# Side-chain substitutions in a nanobody against a PhoU domain

The target was a bacterial PhoU domain-containing protein.

Target sequence: MYHLLNELFEGVYQGLEMAVCAVRENNQTVAQEVVAMKEEVNRRTQAELERQSHSLAQGDGARLDVLNAEFELTDKLKRIYSLSKRIAKYWL

Starting nanobody sequence: QVQLQESGGGLVQPGGSLRLSCAASGSISSYSFLGWYRQPPGKQREWVATISKGGIEIYADSVKGRFAISRDNAKNTVYLQMNDLKPEDTAVYYCNARNIRGPSWGQGTQVTVSS

A model of the two together, with the target as the first chain:
């Protein structure tokens, strides 16, 4: 049920950790690796949004609250990665 | 919750184009996802396209390359450009906006693709 969302979370978490590491250790190689995660994070985001959009179209009210939260979480996770990437780019 | 009103539907020949608009009664910039859905005659509602606040656009396989979703936050309007229309695209098209409190749906606009 949460497989795609969990994969997105793990990727974003790793990107944030690496961005912090790049700053703390002044490590430009790690900063480049954070920037290089963009395509994979986008792929995971798109896959999860597709799953959520199909679920909404089929519209079962019993799970609408969970689906709403999943949409919001997906948005916030993507924004966290975008900030992690900006931090990493600053240190390049 | 925002109120949504679709417009731009109508009768069009196969291969033709239509642009749907969805006017919101308030700010759409606070909604994380905006989308278009459709309900063909006698079938379940199906997803067409989604656009995120950050600009991610995703499309159902049946419309990729023919339809384009966009938004204008200043005008509080969502658009669906539909090109190369086919009889299978005949449906009532619904606009949707989502936040944590749930979806808001428009009333729908009829698109008919027929010779």
């Amino acid at each position: 049920m949460y497989h795609l969302l969990n994969e997105l979370f793990e990727g974003v978490y790793q990107g944030l950790e690496m961005a912090v590491c790049a700053v703390r250790e002044n490590n430009q190689t790690v900063a480049q690796e954070v920037v290089a995660m963009k395509e994979e994070v986008n792929r995971r985001t798109q896959a999860e949004l597709e799953r959520q959009s199909h679920s909404l179209a089929q519209g079962d009210g019993a799970r609408l609250d969970v689906l709403n939260a999943e949409f919001e979480l997906t948005d916030k996770l993507k924004r966290i990665y975008s900030l992690s990437k900006r931090i990493a780019k600053y240190w390049l | 919750q925002v109120q949504l009103q679709e417009s731009g539907g109508g009768l069009v020949q196969p291969g033709g184009s239509l642009r749907l608009s969805c006017a919101a009664s308030g700010s759409i910039s606070s909604y994380s996802f905006l989308g278009w859905y459709r309900q063909p005659p006698g079938k379940q509602r199906e997803w067409v396209a989604t656009i995120s606040k950050g600009g991610i656009e995703i499309y159902a396989d049946s419309v990729k390359g023919r339809f384009a979703i966009s938004r204008d936050n200043a005008k509080n309007t969502v658009y669906l450009q539909m090109n190369d229309l086919k009889p299978e695209d005949t449906a009532v098209y619904y606009c949707n906006a989502r936040n944590i409190r749930g979806p808001s749906w428009g009333q729908g606009t009829q698109v008919t693709v027929s010779s």

All structures and changes in binding described here were predicted by a model that evaluates computed interfaces, and none was measured.

## CDR1 and CDR2 against the target helices

The first design made the substitution F33Y in CDR1 (residues are numbered sequentially along each chain, without an antibody numbering scheme). The nanobody's Phe33 had rested against target residues Leu49, Phe71 and Asp75. Predicted binding improved, and this design became the parent sequence, the one on which further substitutions were made and against which they were judged. Tyr33 kept the same packing and added hydrogen bonds to the backbone of Phe71 and Asp75, while the nanobody's Ile56 came into contact with target Gln46. The hydroxyl probably helped by reaching polar backbone atoms without disturbing the fit of the ring.

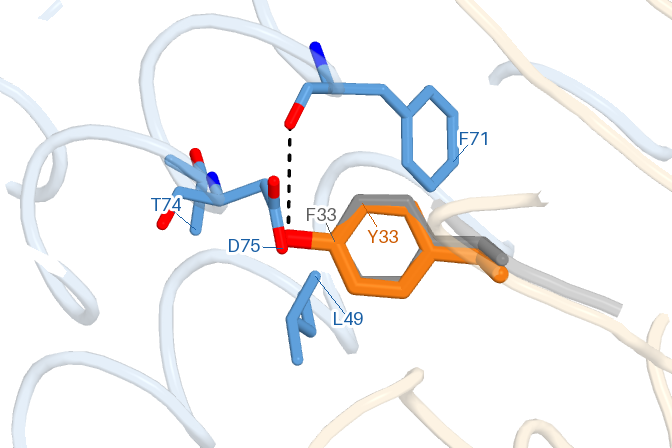
F33Y is shown with the old side chain in gray, the new one in orange, and target residues Leu49, Phe71, Thr74 and Asp75 in blue. Here and below, any dashes link polar atoms that lie close in one sampled model; the text goes by what most predictions agree on, which may be fewer bonds.

The next design combined I56M in CDR2 with R101Q in CDR3. Ile56 had packed against target Gln46, and Arg101 had only grazed target Asn68. The pair was superior by the score, and both substitutions entered the parent sequence. Met56 lay across Asn42, Thr45 and Gln46, whereas Gln101 stayed as peripheral as the arginine. A long, flexible methionine plausibly covered more of the helix, but the substitutions were not tested separately, so neither could be given the credit.

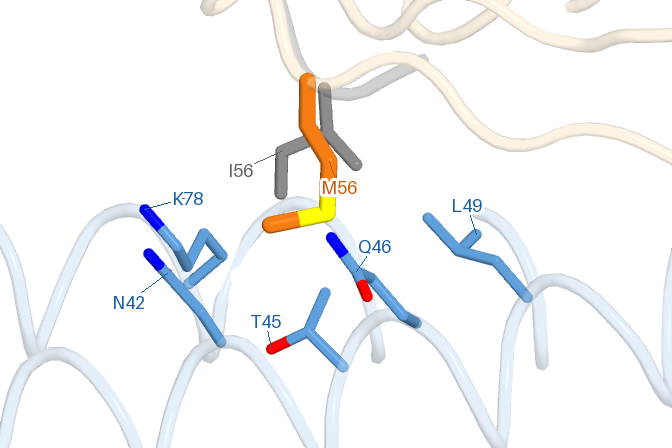
I56M is shown with target residues Asn42, Thr45, Gln46, Leu49 and Lys78.

## Position 98 and the CDR2 strand

In CDR3, R98F replaced an arginine that packed against target Leu56 and Phe71 and formed a hydrogen bond with Asn68. Predicted binding was essentially unchanged, so the parent sequence stood. Phe98 touched all of these residues but could not make the hydrogen bond. Packing by the ring may have roughly balanced the lost polar interaction.

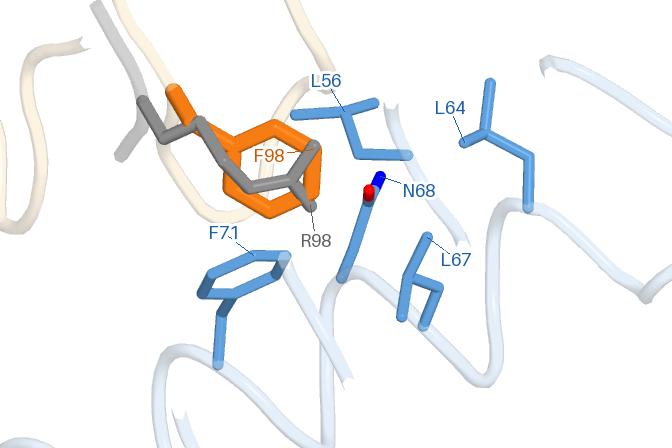
R98F is shown with target residues Leu56, Leu64, Leu67, Asn68 and Phe71.

The substitution I58T shortened a CDR2 side chain that spanned target Gln46, Leu49 and Glu50. This design was inferior by the score and was set aside. Thr58 touched and hydrogen-bonded to Glu50 but no longer reached Gln46 or Leu49, and a backbone hydrogen bond from the nanobody's Ile100 to target Asn68 also disappeared. The new polar contact was apparently poor compensation for the nonpolar surface that isoleucine had covered.

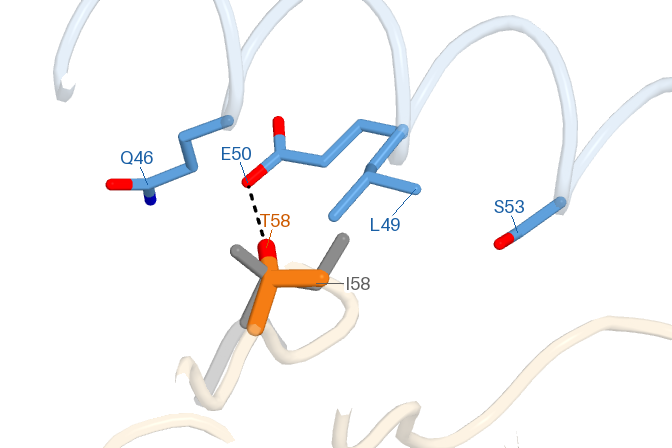
I58T is shown with target residues Gln46, Leu49, Glu50 and Ser53.

Next door, E57T changed a glutamate that merely brushed target Gln46. The score hardly moved, and Glu57 was retained. Threonine made equally little contact, which suggested that neither charge nor length mattered much at this position.

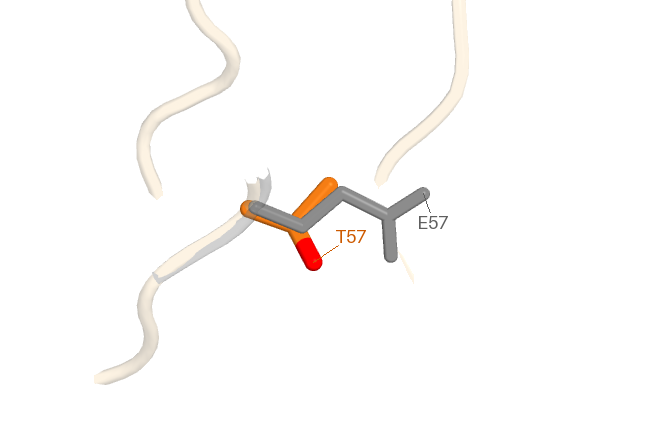
E57T is shown with no target residue near enough to be drawn.

Another design brought I58T and R98F together, replacing the isoleucine on target Gln46, Leu49 and Glu50 and the arginine on Leu56, Asn68 and Phe71. Predicted binding was reduced, and the parent sequence was kept. Thr58 packed only against Glu50. Phe98 extended its contacts to Leu67, and the nanobody's Thr50 gained contact with target Leu49. Since I58T alone had been unfavorable and R98F alone neutral, the loss most likely came from position 58.

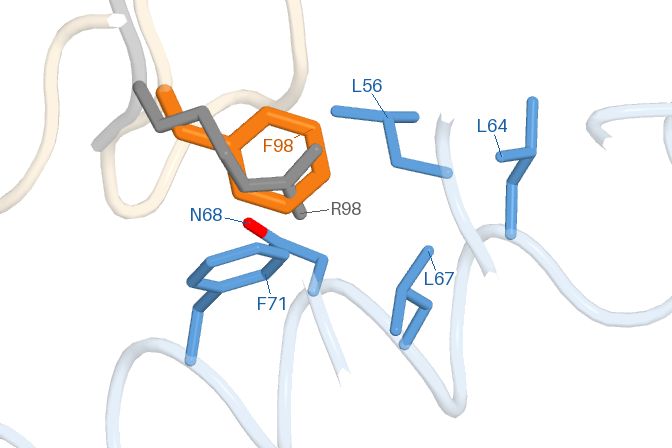
R98F is shown with target residues Leu56, Leu64, Leu67, Asn68 and Phe71.

With R98N, the arginine that lay on target Leu56 and Phe71 and bonded to Asn68 gave way to a short, neutral amide. The result was superior by the score and became the parent sequence. Asn98 only skimmed Leu56, Asn68, Phe71 and Glu72, while Ser32 in CDR1 gained a hydrogen bond to target Asp75. The direct contacts did not explain the gain. One possibility was that removing bulk let the neighboring loops settle better, which would fit the lack of benefit from the large phenylalanine.

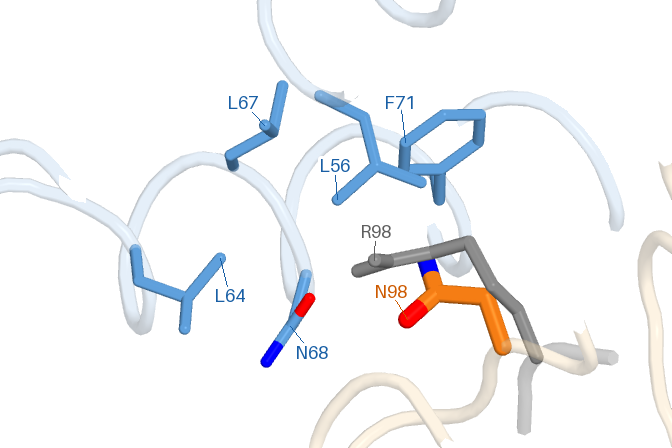
R98N is shown with target residues Leu56, Leu64, Leu67, Asn68 and Phe71.

Back in CDR2, T50H placed an imidazole ring where a small threonine had hydrogen-bonded to target Ser53. Predicted binding was sharply reduced, and Thr50 stayed. His50 preserved the bond to Ser53 and even added packing against Phe71, so lost contacts at this position were not the cause. The ring may have crowded a tight part of the interface, or buried a polar nitrogen without a partner.

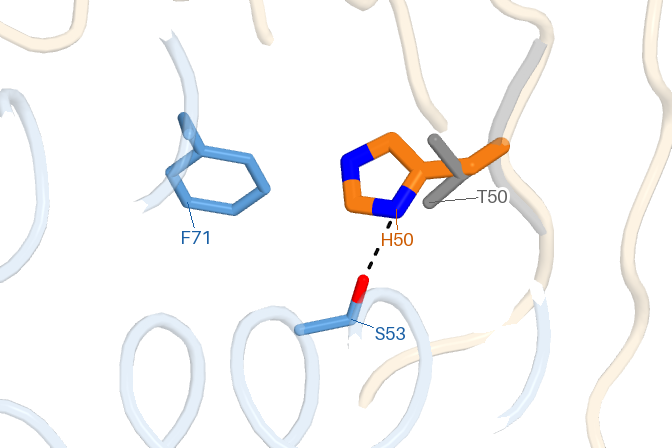
T50H is shown with target residues Ser53 and Phe71.

## The CDR3 loop and positions 56 and 33

The substitution I100R put a positive charge in place of a CDR3 isoleucine that rested on target Ala69 and Glu72. It left predicted binding about the same and was not adopted. Arg100 packed against Glu72 and made backbone hydrogen bonds with Asn68 and Glu72, but the Ala69 contact went, as did the bond from the nanobody's Ser32 to target Asp75. No salt bridge appeared despite the nearby glutamate, and the gains and losses seemed to cancel.

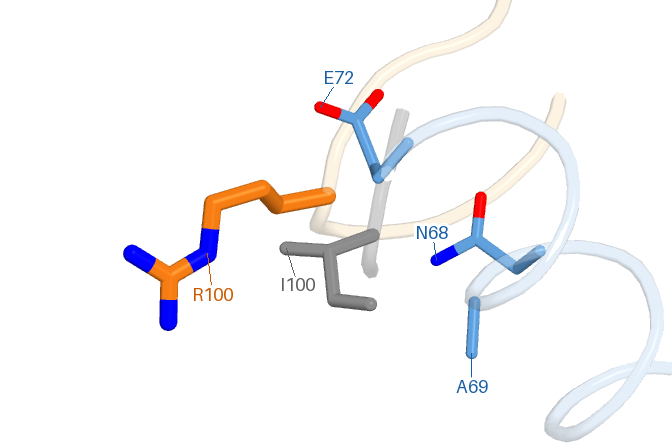
I100R is shown with target residues Asn68, Ala69 and Glu72.

A more conservative design, I100L, swapped the isoleucine on target Ala69 and Glu72 for its isomer. By the score it was level with the parent sequence, which remained in place. Leu100 touched only Glu72, implying that the Ala69 contact contributed little.

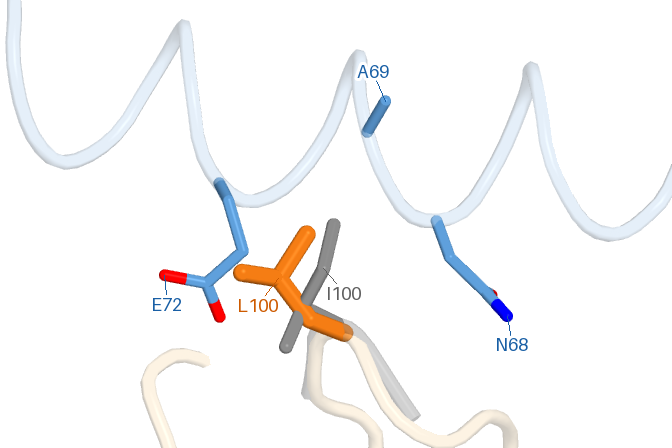
I100L is shown with target residues Asn68, Ala69 and Glu72.

In CDR2, M56N replaced the methionine that stretched over target Asn42, Thr45 and Gln46. The design scored as inferior, so Met56 was kept. Asn56 lost that whole patch and made only faint contact with Lys78. Although those helix residues are polar, their side chains also offer carbon surface for packing, and asparagine was probably too short and too polar to use it.

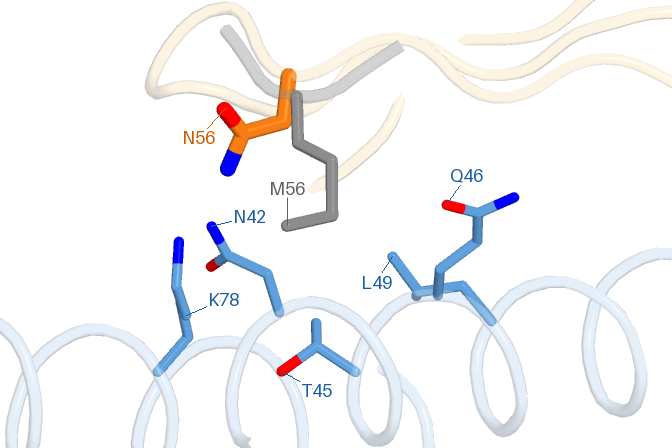
M56N is shown with target residues Asn42, Thr45, Gln46, Leu49 and Lys78.

The substitution I100V trimmed one carbon from the CDR3 side chain that contacted target Ala69 and Glu72. No appreciable change in predicted binding followed, and the parent sequence carried on. Val100 still packed against Glu72, and its backbone hydrogen-bonded to Asn68. A smaller side chain appeared sufficient here.

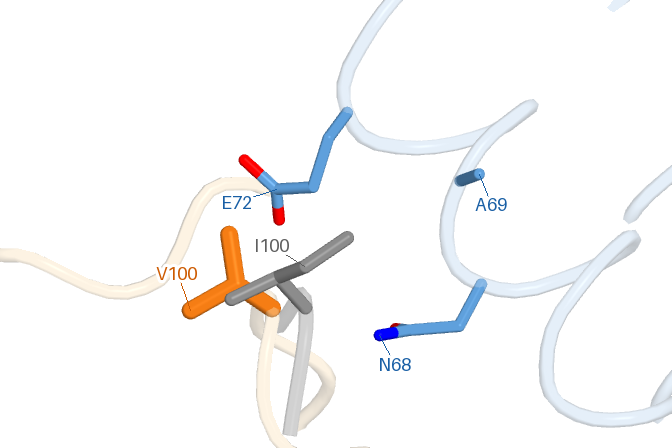
I100V is shown with target residues Asn68, Ala69 and Glu72.

One design paired Y33R with N98R. Tyr33 had packed against target Leu49, Phe71 and Asp75 and bonded to the Asp75 backbone, while Asn98 had lightly touched Leu56, Asn68, Phe71 and Glu72. This design was far inferior by the score and was discarded. The model could not place the nanobody reliably, so no new contacts could be assigned. Restoring Arg98 undid an earlier gain, and Arg33 may have forced a charge against the hydrophobic Leu49 and Phe71. Both could have contributed, as Y33R was never tested alone.

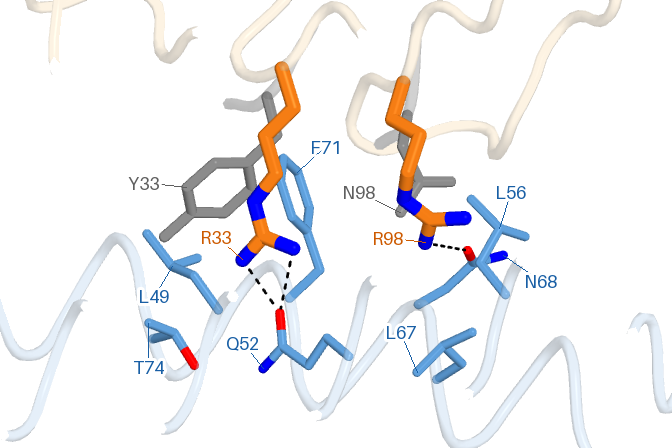
Y33R and N98R are shown with target residues Leu49, Gln52, Leu56, Leu67, Asn68, Phe71 and Thr74.

In CDR3, Q101H altered a glutamine that scarcely reached target Asn68. Predicted binding held steady, and Gln101 was retained. His101 was just as marginal, although the nanobody's Asn98 gained a hydrogen bond to Asn68. That bond, perhaps too exposed to water to count for much, brought no evident benefit.

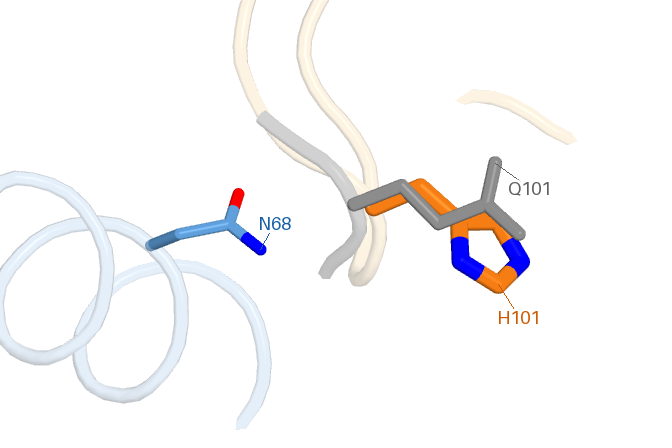
Q101H is shown with target residue Asn68.

The substitution I100T introduced a small polar side chain where isoleucine met target Ala69 and Glu72. The design was comparable to the parent sequence by the score and did not replace it. Like valine, Thr100 packed against Glu72 and bonded to Asn68 through its backbone. Charged, aliphatic and polar residues had all kept the Glu72 contact, which probably explained the tolerance of this position.

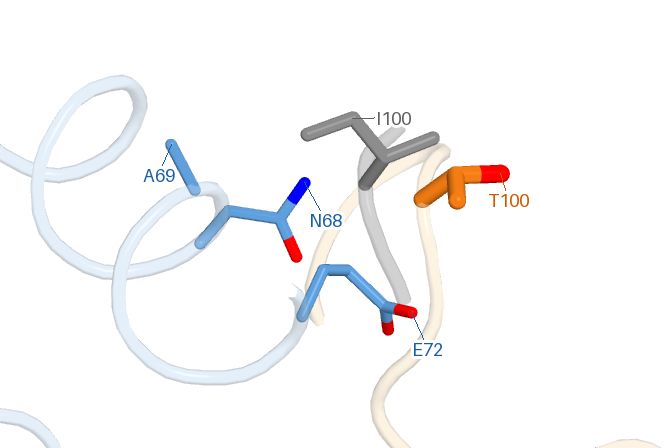
I100T is shown with target residues Asn68, Ala69 and Glu72.

A further design combined Y33T in CDR1 with Y59F in CDR2. Tyr33 had covered target Leu49, Phe71 and Asp75, with a hydrogen bond to the Asp75 backbone, whereas Tyr59 had only glanced against Glu50. Predicted binding was about unchanged, and neither substitution was carried forward. Thr33 touched only Phe71, Phe59 made no lasting contact, and the nanobody's Ser32 lost its bond to Asp75. However, the nanobody's Lys53 packed against Asp75 and formed a salt bridge with it, and framework Arg45 gained a hydrogen bond to the backbone of target Leu56. These interactions may have offset the missing ring, though the separate effects of the substitutions remained unknown.

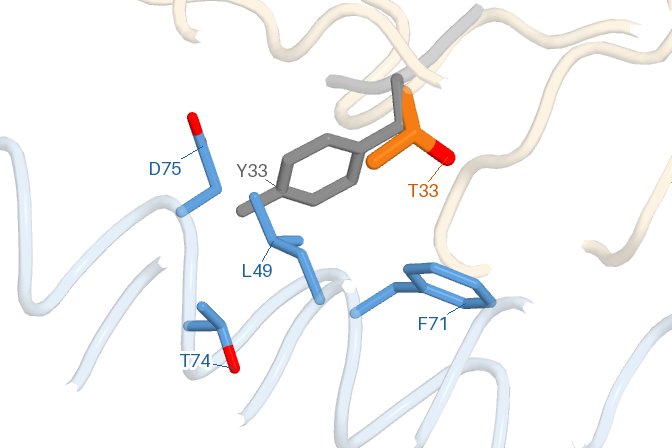
Y33T is shown with target residues Leu49, Phe71, Thr74 and Asp75.

## The complex and the target's preferences

The best design overall carried F33Y, I56M, R98N and R101Q. It was far superior to the starting nanobody by the score, and its interface was predicted with confidence.

Final nanobody sequence: QVQLQESGGGLVQPGGSLRLSCAASGSISSYSYLGWYRQPPGKQREWVATISKGGMEIYADSVKGRFAISRDNAKNTVYLQMNDLKPEDTAVYYCNANNIQGPSWGQGTQVTVSS

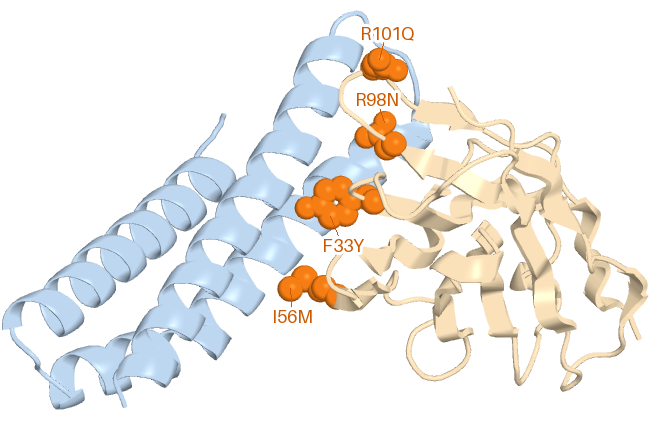
The whole final complex is shown with the target in pale blue, the nanobody in pale orange, and the side chains that differ from the start as orange spheres.

The predictions favored long or branched nonpolar side chains along the target helix from Asn42 to Glu50, with the nanobody's Met56 covering Asn42, Thr45 and Gln46, and Ile58 covering Gln46, Leu49 and Glu50. At position 33 they preferred tyrosine to phenylalanine, pairing a ring on target Leu49 and Phe71 with a backbone hydrogen bond at Asp75, although threonine was tolerated in a design with Y59F and rearranged contacts. Small polar residues were favored at position 50, where threonine bonded to target Ser53, and at position 98, where asparagine outscored arginine.

The rest of the modelled interface came largely from nanobody positions that were never varied. Ser32 bonded to target Glu72 and Asp75, while Pro103 and the framework residues Tyr37, Arg45, Trp47 and Trp105 together engaged the stretch from Glu50 to Leu64, especially Leu56. Nanobody positions 57, 100 and 101 accepted every alternative tested with little predicted effect, apart from R101Q, whose contribution was not isolated.

The predictions argued against short polar residues at positions 56 and 58, a bulky histidine at 50, and arginines at 33 and 98 together. They favored keeping the nonpolar packing on the target helices and leaving room at positions 50 and 98 over simply adding contacts.